Interface edits in an antibody Fv designed against a sulfite reductase flavoprotein

Target sequence: MSTITLISGSTMGSAEYVAEHMAEILEDAGFSTEILHGPSLDKLPQEGIWLVVTSTHGAGELPENIQPLAEEISEQKPDLSKVTYGAVGLGSSEYDTFCGAIRSLDQLLMENGAKRLGDRLEIDIQQHEIPEDPAEEWVKTWSISL

Starting Fv: VH: QVQLQESGPGLVKPSETLSLTCTVSGFSVTKRAWHWVRQAPGKGLEWLGVIRYSRTTFYNTPFTSRLTISVDTSKNQFSLKLSSVTAADTAVYYCARASLRAFDHWGQGTLVTVSS VL: EIVLTQSPDFQSVTPKEKVTITCRASQSVGSYLHWYQQKPDQSPKLLIKHANRLESGIPSRFSGSGSGTDFTLTINSLEAEDAATYYCQQELEYPSTFGQGTKLEIK

This is the structural model for those sequences.
């Protein structure tokens, strides 16, 4: 069974809970998982399956604990052509920059050769007081494509 | 069926370390989140801390310097160590499992008395 | 830290009556509010999760409502076995906190 590397971006917030919940669902489905909260690039396998989960800060920005990873990817331009990934964002439709963090990270990964599996999930916390619920539905479907 | 059972000494001397173990049956301790909660005699429930699926720990503010929560996967257990105890630490101690942040399984509780 | 204030602290009730217990949070907890029942000399038991979701095996006379800061636990037709202390809990953020408890006794 393949190991799925989950990458979360938030400062002890809902994205970390969502990532942990999705990892439990994936483990129940027979996958192995590893969760990295705000990792540096050198901690990530540069092949295999990633699942990236991040909240959105301010004007569509990445949280502080994952912004360094995005900067490293932009600067070092790693070859991610052997990476397949899923993308999940948390945001609020109250803001013009709804889920801007995951949108920018999604673009950055594709620019460095990674291939997104399935659609990006964007969870609106105005519509989902328990964001783990829509994430669970999404990850069950997403994992079938693996 | 998931079951949790606390074990450890019922009496601990002041200034020593309170050490408890929660044995988990019917479910892997490597999944979900595992909490410790205590209740002083005649008082309400007080959350102590958690070890999450990722092995990250969080402790209630008064306990951050004294509390350690850990997991032993080979024994399917998780543990609490509370150092430098005083009489104020006398309580019934509960272990609990959380699913979607709700504590759906609790141990029976074990009374720990801190006394000379 | 989020403070949960329950009301009332204590209520003496007659079987078959409808009982309501309230829990007010000092700031919004969304729907991350749970209710527990604790009978004398027993561990707490989860009744209602996420404000209004009845836990499996809990009698349907129990229900929960509310979101944000104001929550209610309802026992629609009280039975003698429901004499217990009831706690609300928020798990939106750490430290997780409990209300001070509401004790129900049978008249």
């Amino acid at each position: 069974m393949s190991t799925i590397t989950l990458i979360s971006g938030s400062t002890m917030g809902s994205a970390e809970y969502v990532a942990e919940h999705m990892a439990e669902i994936l483990e129940d489905a027979g996958f192995s998982t590893e969760i990295l909260h705000g990792p540096s690039l050198d901690k990530l396998p540069q092949e295999g399956i990633w699942l990236v989960v991040t909240s959105t800060h301010g004007a569509g920005e990445l949280p502080e604990n994952i912004q360094p990873l995005a900067e490293e990817i932009s600067e070092q331009k790693p070859d991610l052509s052997k990476v397949t990934y899923g993308a999940v964002g948390l945001g609020s439709s109250e803001y013009d920059t709804f889920c801007g963090a995951i949108r920018s990270l999604d673009q950055l990964l594709m620019e460095n050769g990674a291939k997104r599996l399935g659609d990006r999930l964007e969870i609106d916390i105005q519509q989902h007081e328990i964001p783990e619920d829509p994430a669970e539905e999404w990850v069950k479907t997403w994992s079938i494509s693996l | 069926q998931v079951q949790l059972q606390e074990s450890g000494p019922g009496l601990v001397k002041p200034s020593e370390t309170l050490s408890l173990t929660c044995t988990v049956s019917g479910f892997s301790v490597t999944k979900r989140a595992w909490h410790w909660v205590r209740q002083a005699p005649g008082k309400g429930l007080e959350w102590l801390g958690v070890i999450r699926y990722s092995r990250t720990t969080f402790y209630n503010t008064p306990f951050t310097s004294r509390l350690t929560i850990s997991v032993d996967t080979s024994k399917n257990q998780f543990s609490l160590k509370l150092s430098s105890v005083t009489a104020a630490d006398t309580a019934v101690y509960y272990c609990a499992r959380a699913s979607l942040r709700a504590f759906d399984h609790w141990g029976q509780g074990t009374l720990v008395t801190v006394s000379s | 830290e989020i403070v949960l204030t329950q009301s009332p602290d204590f209520q003496s009730v007659t079987p078959k009556e409808k009982v309501t217990i309230t829990c007010r949070a000092s700031q919004s907890v969304g729907s991350y509010l749970h209710w527990y029942q604790q009978k004398p000399d027993q561990s707490p038991k989860l009744l209602i999760k996420h404000a209004n979701r009845l836990e499996s095996g809990i009698p349907s006379r129990f229900s929960g409502s509310g979101s944000g800061t104001d929550f209610t636990l309802t026992i629609n037709s009280l039975e003698a076995e429901d004499a217990a202390t009831y706690y609300c809990q928020q798990e939106l953020e750490y430290p997780s906190t409990f209300g001070q408890g509401t004790k129900l006794e049978i008249k």

The target sequence came from the sulfite reductase [NADPH] flavoprotein alpha-component of Gammaproteobacteria. The site was strongly acidic, comprising a helix face from Glu16 to Asp28, strand residues Thr33, Ile35 and His37, and a loop and helix from Glu129 to Glu136. Every structure and outcome described here was computed, not measured.

Binder residues carry H: or L: for the heavy or light chain, target residues have no prefix, and numbering is sequential along each chain. Each trial was made from and compared with the baseline, the best design up to that point.

In trial 1, H:Y53D/H:T56H ranked far lower than the starting design. H:Tyr53 had rested against Ala23, Glu24 and Ile35 and hydrogen-bonded to Glu27 and Thr33, whereas H:Thr56 had no stable contact. The variant could not be placed reliably, but aspartate presumably gave up that packing and brought negative charge near the glutamates.

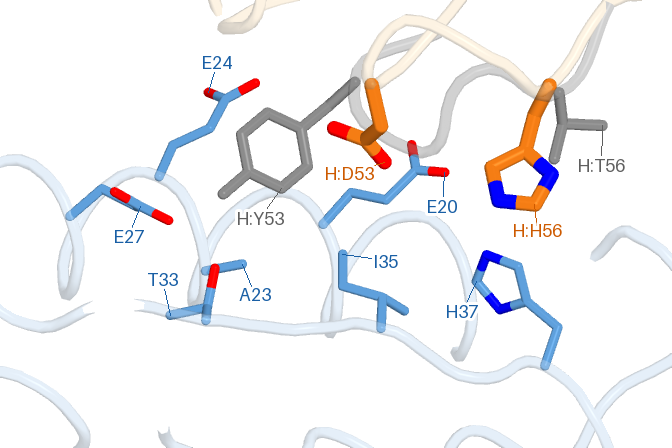
H:Y53D/H:T56H overlaid on the baseline pose near Glu27, Ile35 and His37, with old side chains gray, new ones orange and target residues blue. Dashes in these pictures mark polar contacts in a single prediction; the text goes by what most predictions agree on, which may be fewer bonds.

Trial 2, H:R52Q/H:Y53E/L:H50Q, was inferior by the score. The edits replaced H:Arg52, which had formed salt bridges with Glu16 and Glu20, and L:His50, which had touched Ile130. No dependable pose emerged, although losing a cation while adding an anion probably suited this acidic surface poorly.

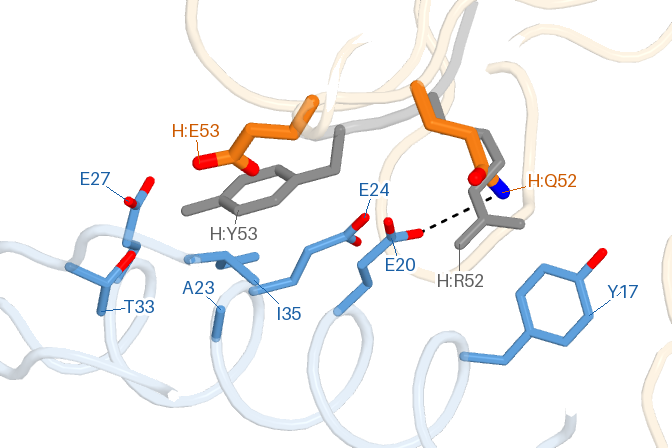
H:R52Q/H:Y53E with Tyr17, Glu20, Glu24 and Glu27.

H:S54D/L:Y32P ranked lower in trial 3. H:Ser54 had hydrogen-bonded to Glu20, and L:Tyr32 to Glu132 while lying against Ile130. The new geometry was uncertain, but neither replacement side chain would normally donate such a bond.

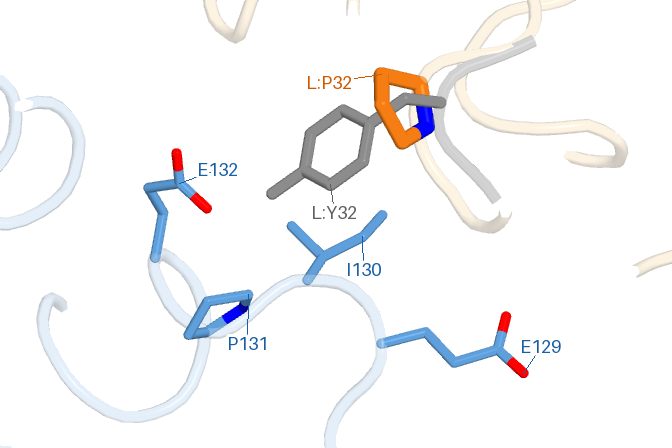
L:Y32P overlaid on the baseline pose beside Ile130 and Glu132.

Trial 4 combined H:R52Y/H:Y53I/L:Y32V and was far inferior by the score. Its placement was unresolved. Side chains that had bonded to Glu16, Glu20, Glu27 and Glu132 disappeared together, so no single edit could be blamed.

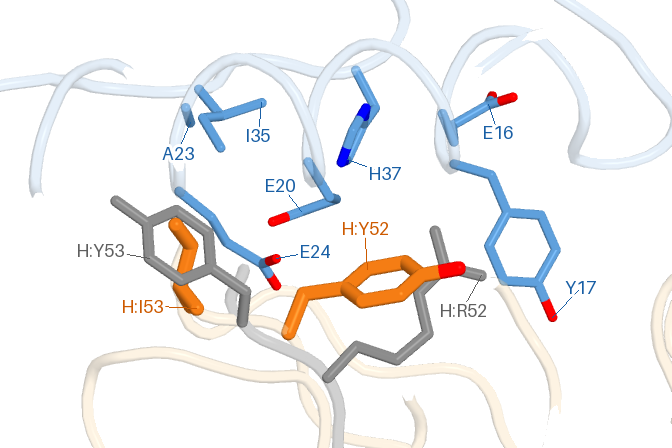
H:R52Y/H:Y53I with Glu16, Glu20 and Ile35.

With H:R32K/H:R101W/L:Y94L, trial 5 ranked far lower. H:Arg32 had paired with Glu24 and H:Arg101 with Glu132, while L:Tyr94 had touched Met12 and hydrogen-bonded to Tyr17. Without a trustworthy pose, it was unclear whether lysine preserved the first pairing or whether tryptophan fitted.

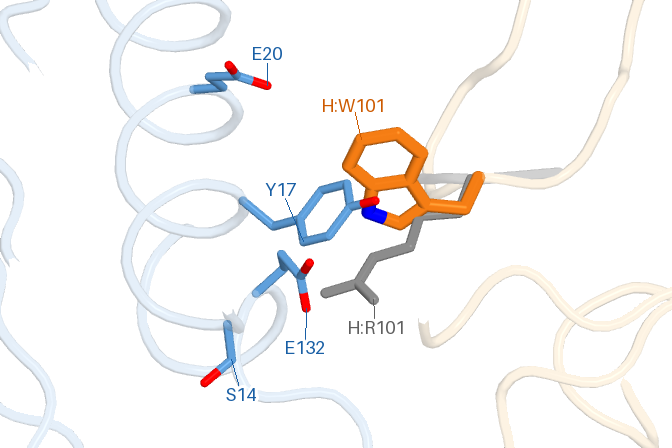
H:R101W overlaid on the baseline pose near Tyr17 and Glu132.

Trial 6, H:R32N/H:S54D/L:L92D, was markedly inferior by the score. It removed the arginine facing Glu24 and put aspartates at positions that had bonded to Glu20 and grazed Tyr17. Charge repulsion was a plausible cause, though the new contacts could not be established.

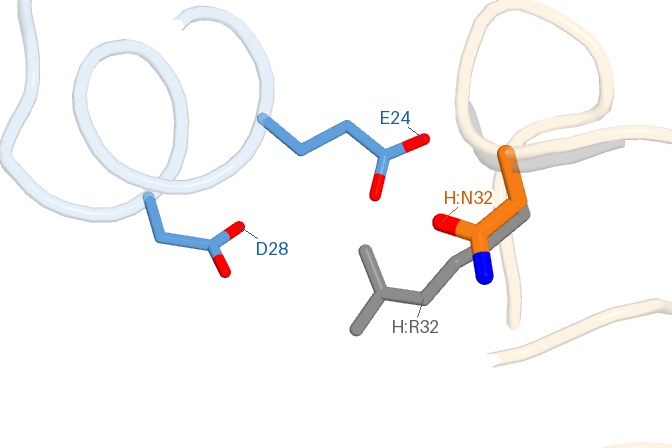
H:R32N overlaid on the baseline pose beside Glu24 and Asp28.

In trial 7, H:Y53R/L:S31A ranked higher and became the baseline. H:Arg53 kept contact with Thr33 and Ile35 and replaced the hydrogen bond to Glu27 with a salt bridge. H:Lys31 also paired with Glu27, although H:Arg52 lost its bridge to Glu16. L:Ala31 stayed against Ile130 without the serine's bond to Glu129. Better charge matching may have helped, but the edits were not tested separately.

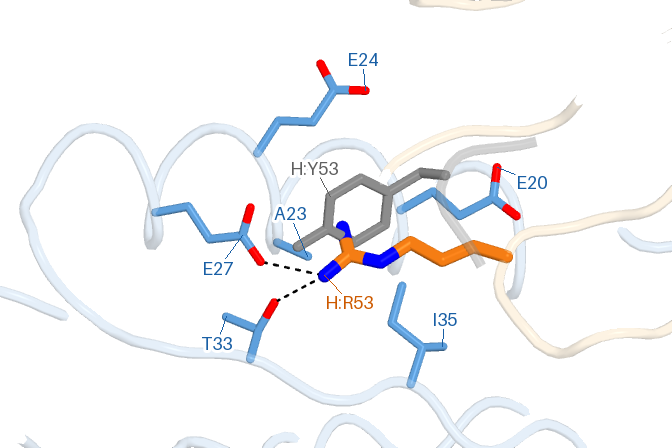
H:Y53R with Glu20, Glu27, Thr33 and Ile35.

Trial 8, H:F58Y/H:L100F/L:L92N, was far superior by the score, and all three edits were carried forward. H:Tyr58, with its added hydroxyl, hydrogen-bonded to Glu16 where phenylalanine had made no lasting contact. H:Phe100 retained the leucine's packing against His21 and Glu132 and also reached Ile130. L:Asn92, like its predecessor, had no stable partner, while H:Ser99 gained a bond to Glu24. The new bonds and the broader ring could each have contributed.

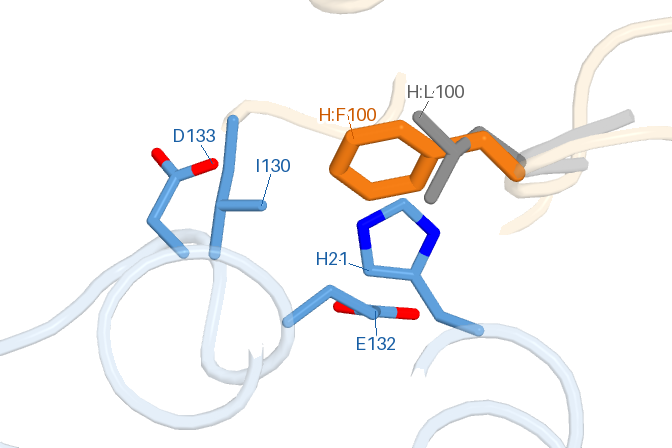
H:L100F with His21, Ile130 and Glu132.

H:T56Y/H:S99Y/L:G30H ranked lower in trial 9. At formerly marginal positions, H:Tyr56 packed against His37 and bonded to its backbone, and L:His30 bonded to Glu129. H:Tyr99 leaned on Glu24 in place of the serine's hydrogen bond. These contacts, mostly gains, did not readily explain the decline.

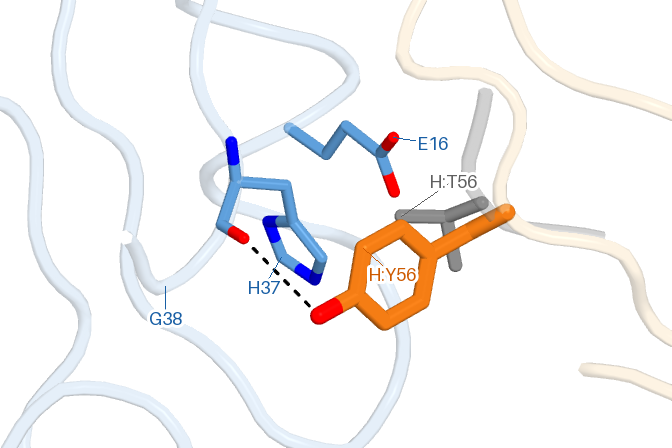
H:T56Y with Glu16, His37 and Gly38.

Trial 10, H:R52A/H:F100Y, ranked far lower. H:Arg52 had bridged to Glu20 and lain against Glu16 and Tyr17, whereas alanine scarcely reached the helix. H:Tyr100 kept the ring's contacts and added a hydrogen bond to Asp133. Losing the arginine therefore seemed the likelier cause, although a cost from tyrosine was not excluded.

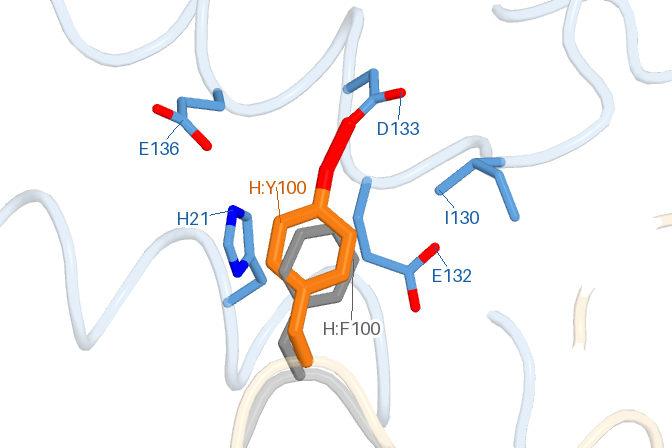
H:F100Y with His21, Ile130, Glu132 and Asp133.

In trial 11, H:F100N/L:Y32F/L:E91Q ranked about level with the baseline and was not retained. H:Asn100 touched only His21, and L:Phe32 lost the bond to Glu132 while packing against Glu129 and Ile130. L:Gln91 gained a hydrogen bond to Tyr17. That bond and the removal of a negative charge may have offset the losses.

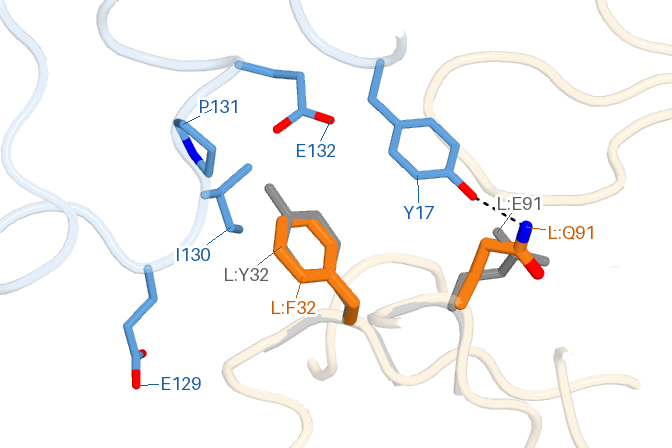
L:Y32F/L:E91Q with Tyr17, Glu129, Ile130 and Glu132.

H:R32H/L:R53H proved far inferior by the score in trial 12. H:His32 offered Glu24 a hydrogen bond instead of a salt bridge, and L:His53 lost the pairing with Asp133 altogether. Histidine, shorter and mostly neutral, was probably a poor substitute at one or both positions.

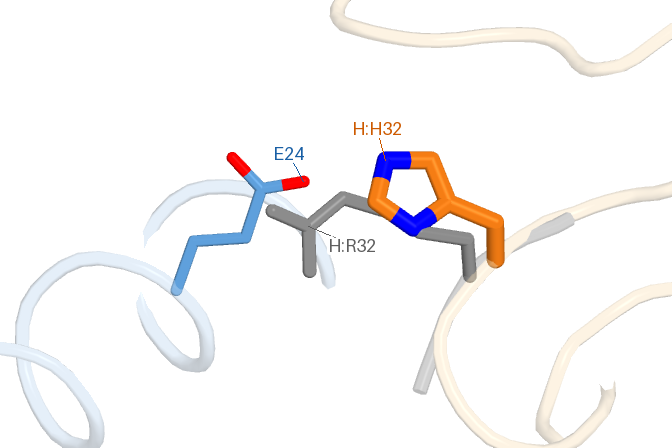
H:R32H beside Glu24.

The single edit H:R53L ranked higher in trial 13 and entered the baseline. Leucine gave up the bonds to Glu27 and Thr33 and settled against Ala23, Glu24 and Ile35, as the original tyrosine had. Nearby, H:Arg32 gained a salt bridge to Asp28, while H:Lys31 lost its bridge to Glu27. This suggested that fitting the small hydrophobic patch mattered more here than positive charge.

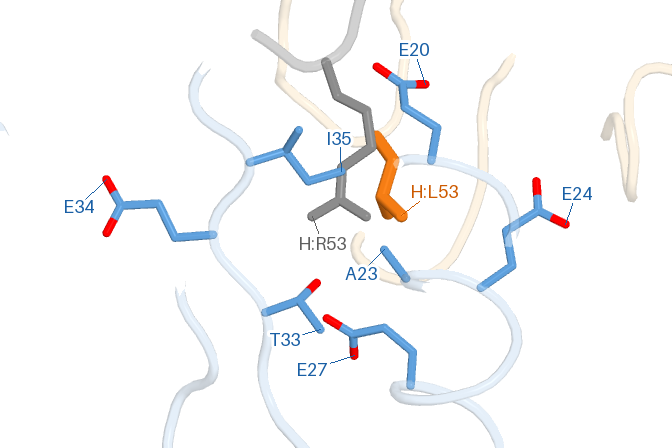
H:R53L with Ala23, Glu24, Glu27 and Ile35.

Trial 14, H:L53V, was far inferior by the score. Valine touched Glu20 and Ile35 but no longer Ala23 or Glu24. Despite new bonds from H:Lys31 and L:Tyr94, the H:Arg32 bridge to Asp28 and the H:Ser54 bond to Glu20 were lost. The shorter, beta-branched side chain apparently could not span the patch.

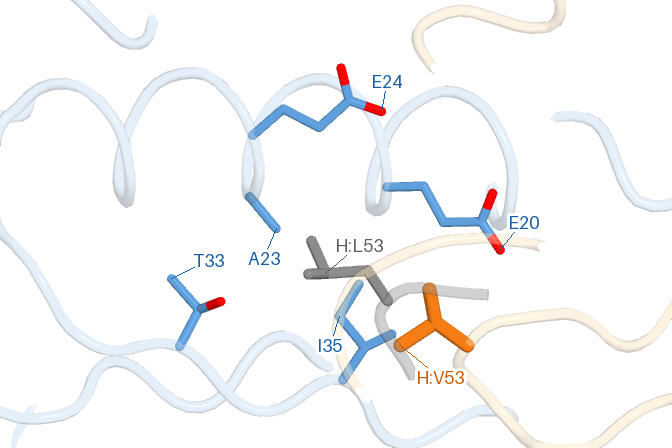
H:L53V with Glu20, Ala23 and Ile35.

In trial 15, H:R101V/L:Y32L ranked far lower. Both original residues had bonded to Glu132, with the arginine also lying against Tyr17 and the tyrosine against Ile130. H:Val101 made no persistent contact and L:Leu32 merely brushed Tyr17, which probably left this side of the interface poorly supported.

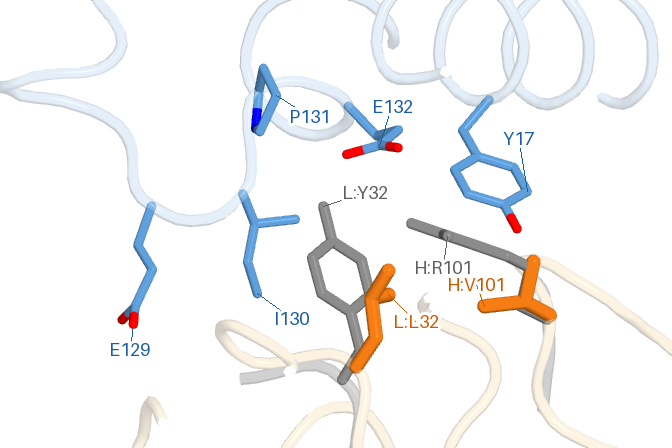
H:R101V/L:Y32L with Tyr17, Ile130 and Glu132.

Trial 16, H:T30A/H:R101F/L:Y94F, was comparable by the score, and the baseline stood. H:Phe101 lost the salt bridge but packed against both Tyr17 and Glu132. L:Phe94 engaged Tyr17 more fully than tyrosine had, and H:Ala30, like threonine, only skimmed Glu27. Aromatic packing and a restored bridge from H:Arg52 to Glu16 may have compensated for the missing charge.

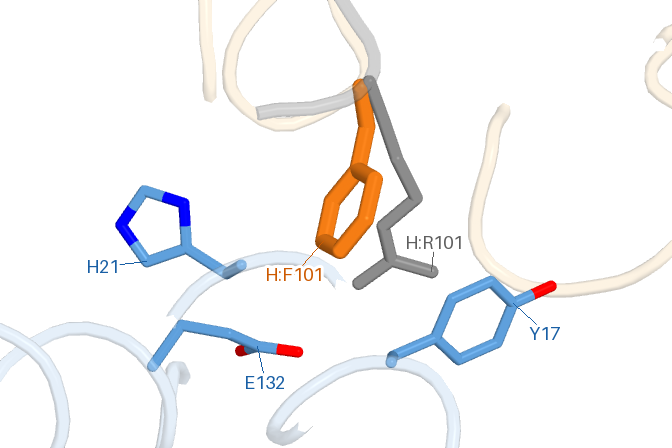
H:R101F with Tyr17, His21 and Glu132.

The best design was that of trial 13, which differed from the start by H:Y53L/H:F58Y/H:L100F/L:S31A/L:L92N. It ranked far higher than the start, and its interface was predicted with confidence.

Final Fv: VH: QVQLQESGPGLVKPSETLSLTCTVSGFSVTKRAWHWVRQAPGKGLEWLGVIRLSRTTYYNTPFTSRLTISVDTSKNQFSLKLSSVTAADTAVYYCARASFRAFDHWGQGTLVTVSS VL: EIVLTQSPDFQSVTPKEKVTITCRASQSVGAYLHWYQQKPDQSPKLLIKHANRLESGIPSRFSGSGSGTDFTLTINSLEAEDAATYYCQQENEYPSTFGQGTKLEIK

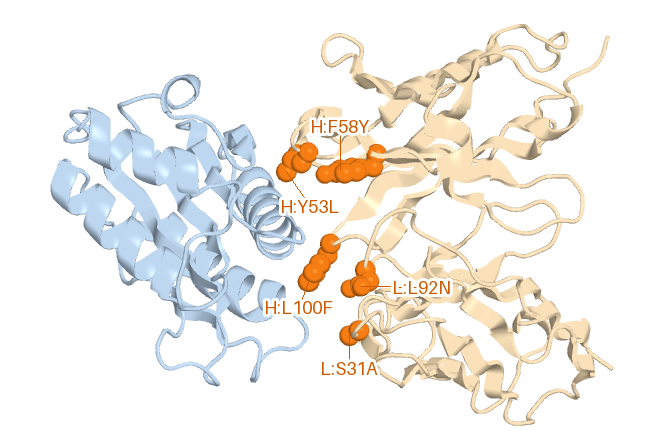
The whole final complex, with the target pale blue, the binder pale orange and side chains differing from the start as orange spheres.

Overall, the predictions favored arginines facing the target's carboxylates: H:Arg32 at Glu24 and Asp28, H:Arg52 at Glu20, H:Arg101 at Glu132 and L:Arg53 at Asp133. Among these they favored H:Leu53 on the Ala23 and Ile35 patch, the only preference isolated by single edits. The small donor H:Ser54 served Glu20, and the rings of H:Phe100 and L:Tyr32 covered Ile130 and Glu132. In particular combinations, phenylalanine was tolerated at H:101 or L:32, and asparagine at H:100. The predictions disfavored valine at H:53 and variants that put acidic residues at H:53 or H:54, replaced the interface arginines with shorter nonaromatic residues or histidine, or removed the aromatic ring at L:32.